The starting design is a nanobody (VHH) directed at a minimal CRISPR polymerase domain-containing protein from an unclassified Flavobacterium. All structures and binding effects here are computed from modelled interfaces, not measured.

Target sequence: MHNIYIRIDCDNVGDKIEFALYNDDPETAQKISDSIKINIKWLIDNMNQISKGKVLLIGSDDILFETNEEFFNIQKLENLRQEFFMKTNITLSIGVGISIIDALTNLNIAKISGKNRIILNRHSL

Starting nanobody: EVQLVESGGGLVQTGDSLRLSCAASGSDSIIRSMAWFRQAPGKQRELVARVYLFGGIKYADFAKVRFTISRDTAKQTVYLQMSSLRPEDTAVYYCAVDAGDVRYWGQGTQVTVSS

Here is the predicted structure of the unmutated complex.
Amino acid sequence: MHNIYIRIDCDNVGDKIEFALYNDDPETAQKISDSIKINIKWLIDNMNQISKGKVLLIGSDDILFETNEEFFNIQKLENLRQEFFMKTNITLSIGVGISIIDALTNLNIAKISGKNRIILNRHSL
Amino acid sequence: EVQLVESGGGLVQTGDSLRLSCAASGSDSIIRSMAWFRQAPGKQRELVARVYLFGGIKYADFAKVRFTISRDTAKQTVYLQMSSLRPEDTAVYYCAVDAGDVRYWGQGTQVTVSS
Repeated sequence: MHNIYIRIDCDNVGDKIEFALYNDDPETAQKISDSIKINIKWLIDNMNQISKGKVLLIGSDDILFETNEEFFNIQKLENLRQEFFMKTNITLSIGVGISIIDALTNLNIAKISGKNRIILNRHSL
Repeated sequence: EVQLVESGGGLVQTGDSLRLSCAASGSDSIIRSMAWFRQAPGKQRELVARVYLFGGIKYADFAKVRFTISRDTAKQTVYLQMSSLRPEDTAVYYCAVDAGDVRYWGQGTQVTVSS
């Protein structure tokens, strides 16, 4: 049974914050930042509920999560990705793998493939 | 609308081996696991073995030593190699596939082990 690593990045957060600042609206920039912080916590709580895993790294707009393959459910992860967008208007790019390096590689593939998606190992059915 | 085609059952003698196979087709969703269950007359259906999306495997206690599950991801086919068969292994063996949030079942294949 494999450990599964899930690397999650919020898409275009810097761009959205800079756009608000370019419009002389630091209050909106702060609201975006606060919303991401709150909803990253929400995402972690929900990932803990569905997978019995643990967080290895928490950034301002990104996380690295570890779970066991027995508890990993790609459909529930996809549902959380969509719900995060409904809550924040910010999309997530996600890489999944049986090693941290695979998860990072798959996140990069998600980003260069247009963002807003989950990429996982070629062993998927 | 996943379709499952099972094969490989039959009548064998104690000590024989059999290989069951189950080919999955028609899934629009990612197949999250493929498994074998069995049901003997008068008993509840029970897990034999399951293989997960990334190749992890779980066996029932009775199956750990004598049975081997494997998968061909290119063919979307799961196999159960059964060795040293005993009369108590007599059952209908069912393929099960988890795709999306739905579990799909095969029609079952009879395995009968005679003394």

Numbering runs sequentially along each chain, without an antibody scheme. CDR2 supplies most of the interface. Its Phe54 rests in a largely hydrophobic patch that includes the target's Ile4, Phe72, Val96, Ile98 and Leu120, while the backbone of binder residues 54 to 56 hydrogen-bonds to target Glu69. The binder's Tyr52 lies against target Met1, Glu69 and Glu70, and its Lys58 forms a salt bridge with Glu70. CDR1 leans on target Asn73 and Ile74, and the framework touches target Leu125. This design is the first reference, and each mutant is built on and compared with the current one.

## R32N + L53Y

R32N + L53Y comes out ahead in the prediction and becomes the reference. In CDR1, Arg32 packs against target Asn73 and Ile74; the shorter Asn32 keeps Asn73 and hydrogen-bonds to the Ile74 backbone. In CDR2, Leu53 touches target Leu125, whereas Tyr53 meets Ile74 and Leu120, plausible hydrophobic partners for a ring. The binder's Asp101 also gains a hydrogen bond to target Asn79, while its Phe54 stops packing on Glu69. Either substitution could be responsible.

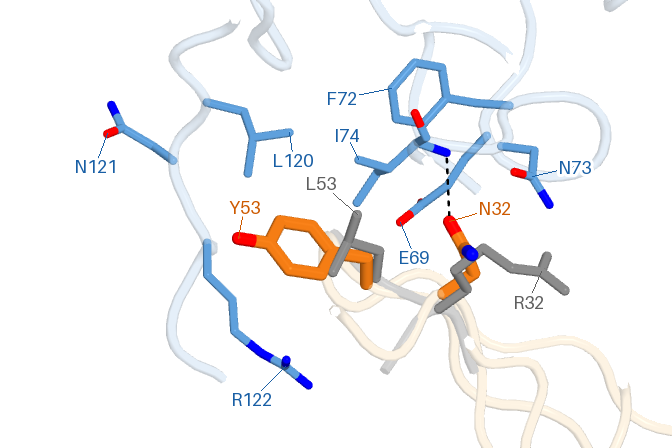
L53Y and R32N near target Asn73, Ile74 and Leu120, with old side chains gray, new ones orange and target residues blue. These views use one predicted model apiece and draw its polar contacts as dashes; some don't hold up in repeat predictions, and the text doesn't count them.

## F54I + I57K

F54I + I57K is predicted to weaken binding greatly, and no reliable pose emerges. Binder Ile57 only grazes target Met1, whereas Phe54 occupies the hydrophobic patch. Isoleucine may fill that space poorly, though the added lysine could also matter.

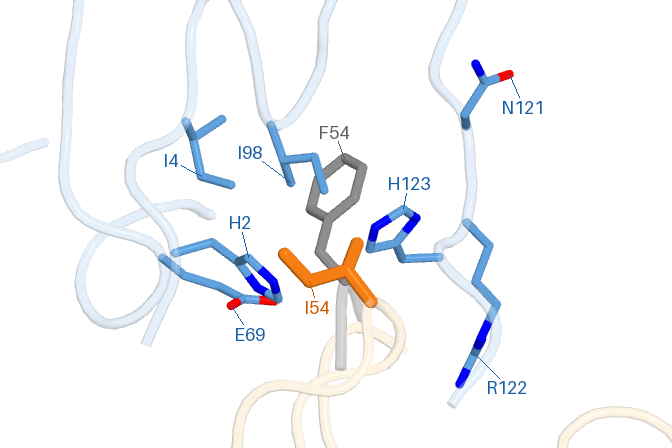
F54I overlaid on the reference pose, near target Ile4, Glu69 and Ile98.

## Y53E + G55E

Y53E + G55E falls far behind in the prediction, with no dependable placement. The binder gives up the ring lying on target Ile74 and Leu120 and adds a carboxylate where its Gly55 backbone bonds to Glu69. Lost packing and charge repulsion are both plausible causes.

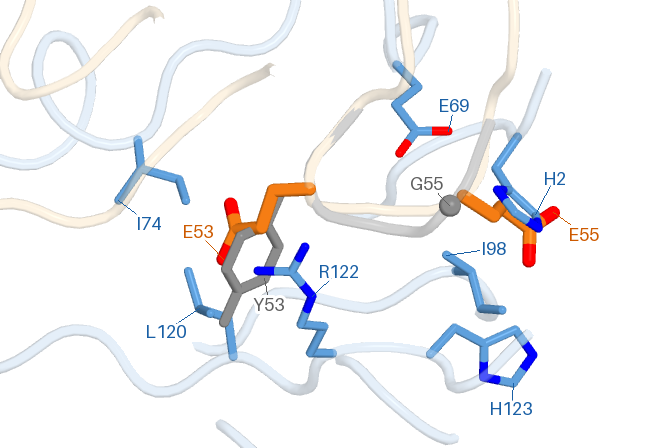
Y53E and G55E overlaid on the reference pose, near target Glu69, Ile74 and Leu120.

## G56S

G56S is predicted to strengthen binding and is carried forward. Binder Gly56 offers only a backbone hydrogen bond to target Glu69. Serine keeps it, packs against Met1 and Glu69, and adds hydrogen bonds to Glu69 and the His2 backbone, so a small hydroxyl seems to suit this polar spot.

The surrounding loop adjusts too. Binder Gly55 loses its backbone bond to Glu69 as Tyr53 gains one, and Phe54 bonds to target His2 through its backbone and packs on Glu69 again.

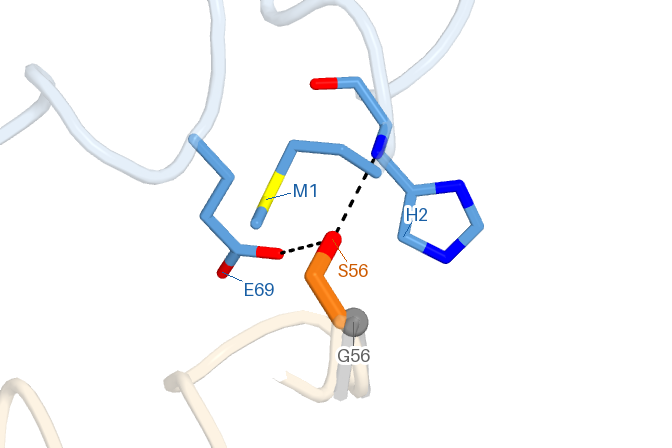
G56S beside target Met1, His2 and Glu69.

## I30V + Y52D

I30V + Y52D is predicted to be very damaging, leaving the pose uncertain. Valine shortens the CDR1 side chain touching target Ile74. Aspartate replaces the ring lying on target Met1, Glu69 and Glu70, and putting an acid beside those glutamates is the likelier problem.

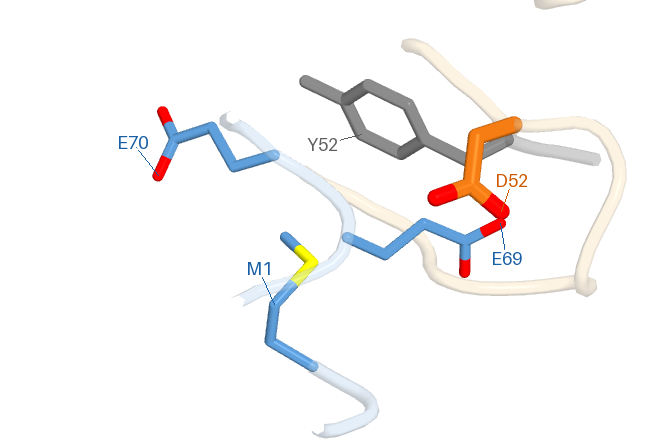
Y52D overlaid on the reference pose, near target Met1, Glu69 and Glu70.

## Y53D

On its own, Y53D is predicted to weaken binding sharply. The nanobody adopts a different pose, where Asp53 forms a salt bridge with target Lys16 and a backbone hydrogen bond to Asn89. A short, charged side chain apparently cannot replace tyrosine against target Ile74 and Leu120.

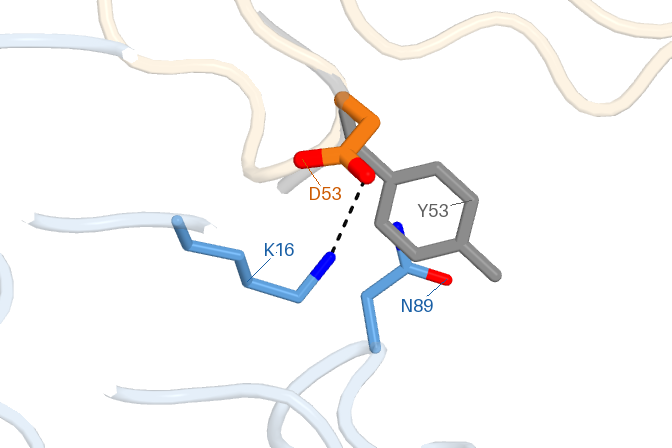
Y53D with the old binder laid onto the new pose, near target Lys16 and Asn89.

## G100R + D101Y

The CDR3 mutant G100R + D101Y comes out behind in the prediction. Like the glycine it replaces, Arg100 scarcely reaches the target. Tyr101 retains the hydrogen bond to target Asn79 and adds packing on Gln75, Lys76 and Asn79, so the contacts do not explain the decline.

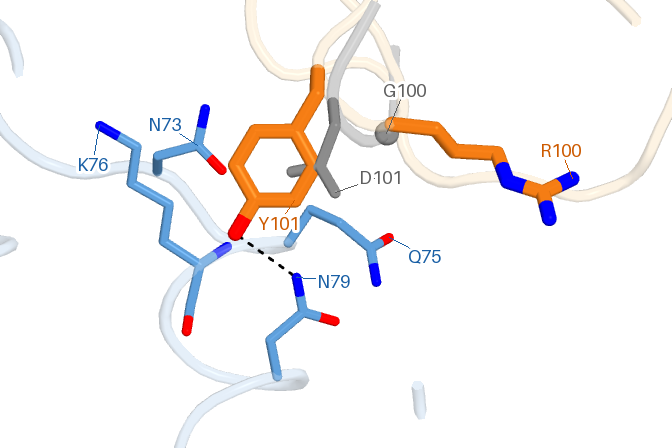
D101Y and G100R near target Asn73, Gln75, Lys76 and Asn79.

## N32K + Y53V

For N32K + Y53V, predicted binding is much weaker and the placement unreliable. Lysine removes the binder amide that bonds to the backbone of target Phe72 and Ile74 in the reference, and valine has less reach than tyrosine toward Ile74 and Leu120. Their effects cannot be separated.

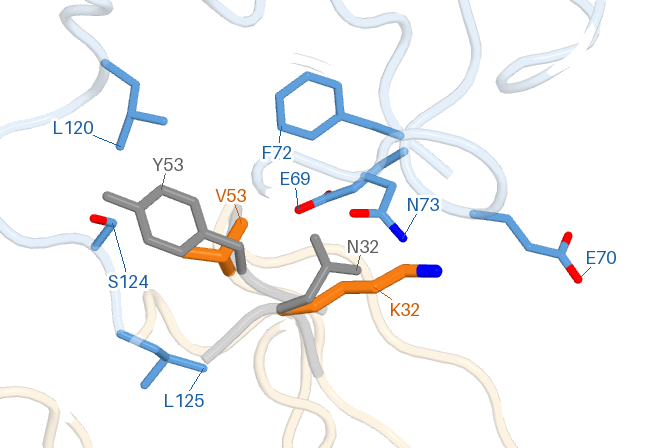
Y53V and N32K near target Phe72, Asn73 and Leu120.

## G55E + S56D

G55E + S56D is predicted to be highly damaging, and the model settles on no convincing pose. Binder Gly55 only brushes target His2 and Glu69, but Ser56 hydrogen-bonds to both. The new carboxylates probably repel Glu69, and aspartate lacks serine's hydroxyl donor.

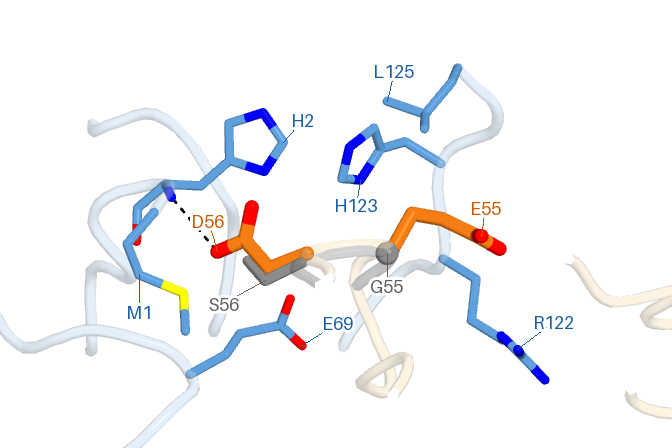
S56D and G55E near target Met1, His2 and Glu69.

## Y52K + D101H

Y52K + D101H is predicted to weaken binding. Lys52 hydrogen-bonds to the backbone of target Glu69 and Phe72 but gives up tyrosine's packing on Met1 and Glu70. His101 bonds to target Gln75 instead of Asn79.

Nearby, binder Arg50 replaces Lys58 in the salt bridge to Glu70, and Tyr53 gains hydrogen bonds to target Leu120 and Arg122. Binder Asn32 and Tyr53 both lose their hold on Ile74. The new polar contacts appear not to repay these losses.

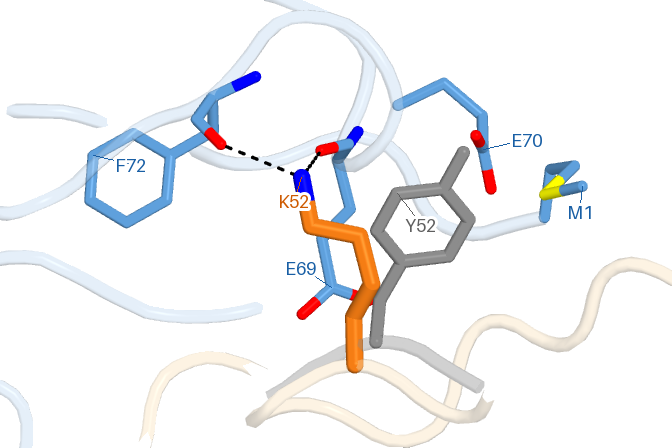
Y52K near target Met1, Glu69, Glu70 and Phe72.

## N32Y + F54P

The prediction puts N32Y + F54P far behind, without a trustworthy pose. Tyrosine replaces the binder's compact amide beside target Asn73 with a bulky ring. Proline removes both the aromatic group in the hydrophobic patch and a backbone NH, which may disrupt CDR2's bonding to target His2 and Glu69.

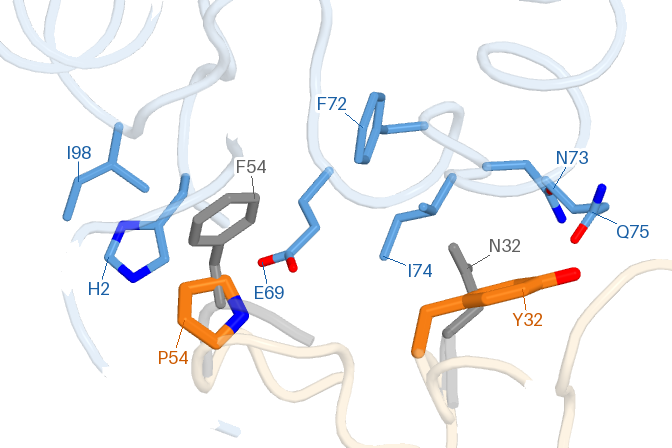
F54P and N32Y overlaid on the reference pose, near target Glu69, Asn73 and Ile98.

## Y52N + F54R

Y52N + F54R is predicted to weaken binding severely, and its position on the target is unresolved. CDR2 loses the ring on target Met1, Glu69 and Glu70 along with the ring on Ile4, Val96 and Ile98. Burying arginine's charge among the latter would probably be costly.

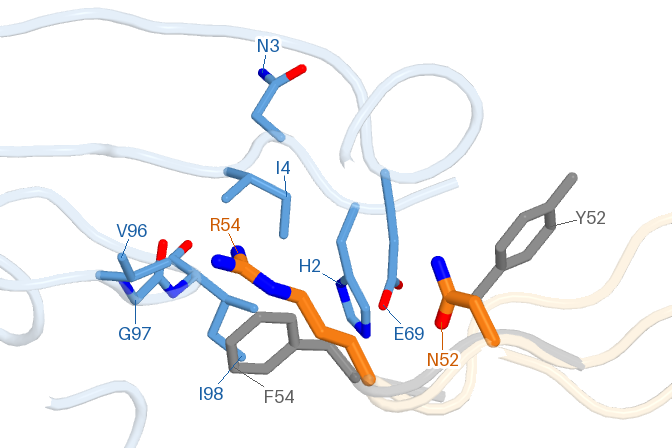
F54R and Y52N overlaid on the reference pose, near target Ile4, Glu69, Val96 and Ile98.

## F54Y + S56T

F54Y + S56T comes out behind in the prediction. Thr56 reproduces serine's contacts. Tyr54 stays in the patch, trading target Leu120 for Asn121 and hydrogen-bonding to the Val96 backbone. Binder Tyr53 gains target Arg122, while Tyr52 loses Met1. Burying the hydroxyl or fitting the extra methyl may carry a cost, but the contacts give no clear answer.

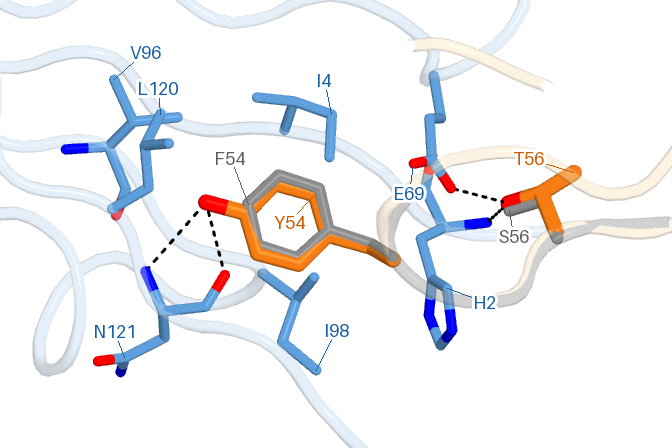
F54Y and S56T near target His2, Glu69, Val96 and Asn121.

## I30M + N32F

I30M + N32F is predicted to be damaging. Met30 keeps target Ile74 and also reaches Leu120. Phe32 packs on Asn73 and Ile74 but cannot make asparagine's hydrogen bonds to the target backbone, and binder Tyr53 loses Ile74. Added hydrophobic bulk in CDR1 seems a poor exchange for those interactions.

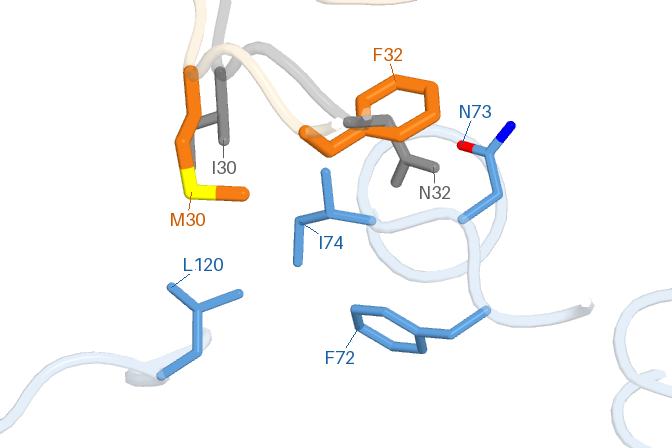
N32F and I30M near target Phe72, Asn73, Ile74 and Leu120.

## Y53D + F54H

With Y53D + F54H, predicted binding drops steeply and the pose changes. Binder Asp53 again pairs with target Lys16, and His54 lies on the target's Ile32, away from the original patch. Y53D alone also displaces the nanobody, so this says little about histidine.

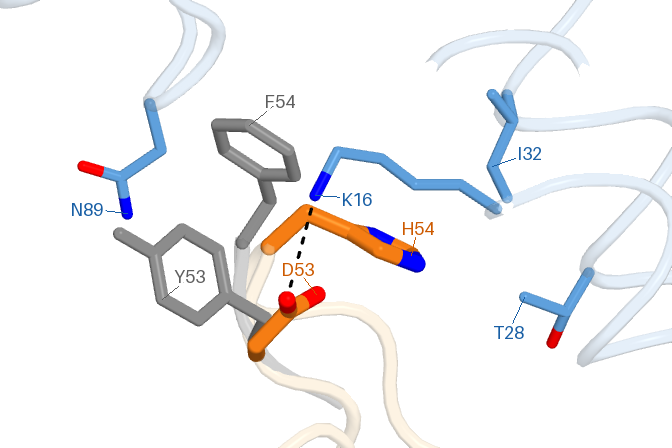
F54H and Y53D with the old binder laid onto the new pose, near target Lys16 and Ile32.

## N32L + S56N

N32L + S56N lands far behind in the prediction and yields no credible pose. Leucine cannot hydrogen-bond to the backbone of target Phe72 and Ile74 as binder Asn32 does. Asparagine at 56 remains polar but may not match serine's fit between target His2 and Glu69.

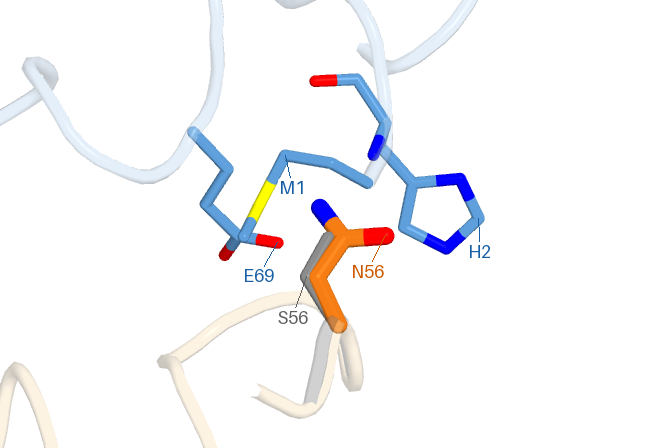
S56N overlaid on the reference pose, near target Met1, His2 and Glu69.

## G55S + D101E

G55S + D101E is predicted to be advantageous and becomes the reference. Ser55, like glycine, makes only marginal contact with target His2 and Glu69. The longer Glu101 keeps the hydrogen bond to target Asn79 and packs on Gln75 and Lys76, while binder Gly100 gains a backbone bond to Asn73. The new contacts point to CDR3, where an acid may suit nearby Lys76, but neither substitution is tested alone.

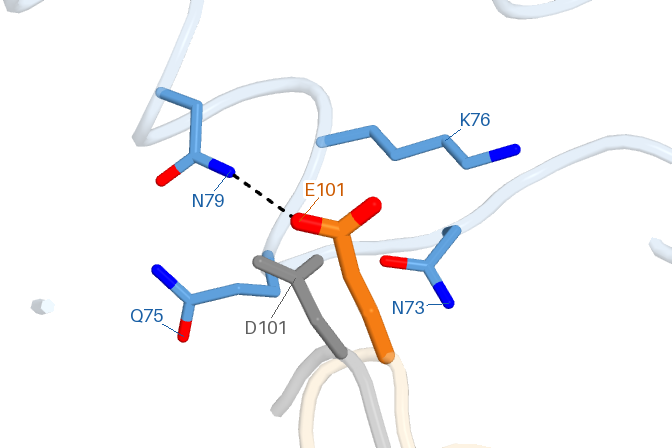
D101E near target Asn73, Gln75, Lys76 and Asn79.

## Y53F + F54P

Y53F + F54P is predicted to be severely damaging, with no well-defined pose. Phenylalanine preserves a ring that could meet target Ile74 and Leu120, while proline again strips the binder's ring from the hydrophobic patch. Proline is the stronger suspect, though the lost tyrosine hydroxyl is not ruled out.

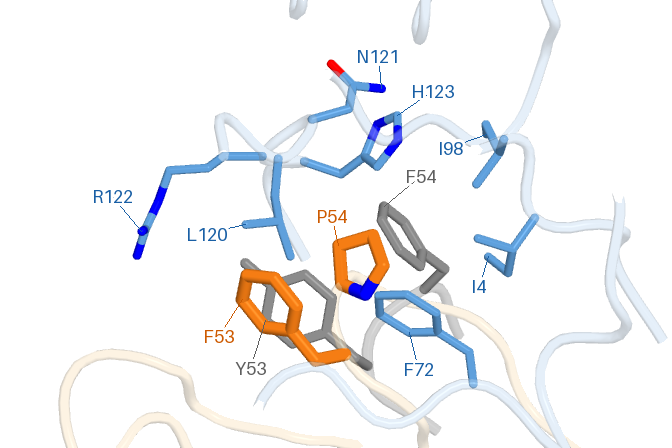
F54P and Y53F near target Ile4, Phe72, Ile98 and Leu120.

## What the target favors

The best design carries R32N + L53Y + G55S + G56S + D101E. It comes out far ahead of the start in the prediction, with a confidently modelled interface.

Final nanobody: EVQLVESGGGLVQTGDSLRLSCAASGSDSIINSMAWFRQAPGKQRELVARVYYFSSIKYADFAKVRFTISRDTAKQTVYLQMSSLRPEDTAVYYCAVDAGEVRYWGQGTQVTVSS

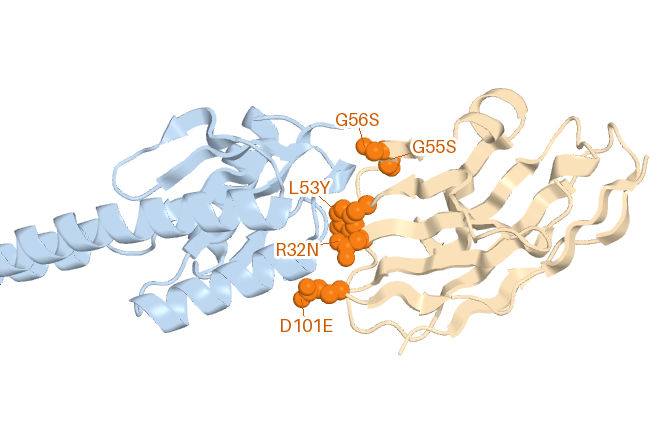
The final complex, with the target pale blue, the binder pale orange and side chains that differ from the start as orange spheres.

The predictions favor an aromatic core in CDR2: Phe54 against target Ile4, Val96, Ile98 and Leu120, Tyr53 against Ile74 and Leu120, and Tyr52 over Met1, Glu69 and Glu70. Every mutant altering position 54 falls behind, although each carries a second substitution. Around this core, they favor a small hydroxyl at 56 bonding to target His2 and Glu69, a small neutral residue at 55, and Lys58 opposite Glu70.

Outside CDR2, the preferred combination places Ile30 on target Ile74, the compact amide of Asn32 at the Ile74 backbone, Gly100 beside Asn73, and Glu101 against Gln75, Lys76 and Asn79.

The predictions disfavor acids at binder positions 52, 53, 55 and 56, proline or charge at 54, and bulky or hydrophobic replacements for Asn32. Only the benefit of serine at 56 and the cost of aspartate at 53 rest on single substitutions; the other preferences are inferred from paired changes and modelled contacts.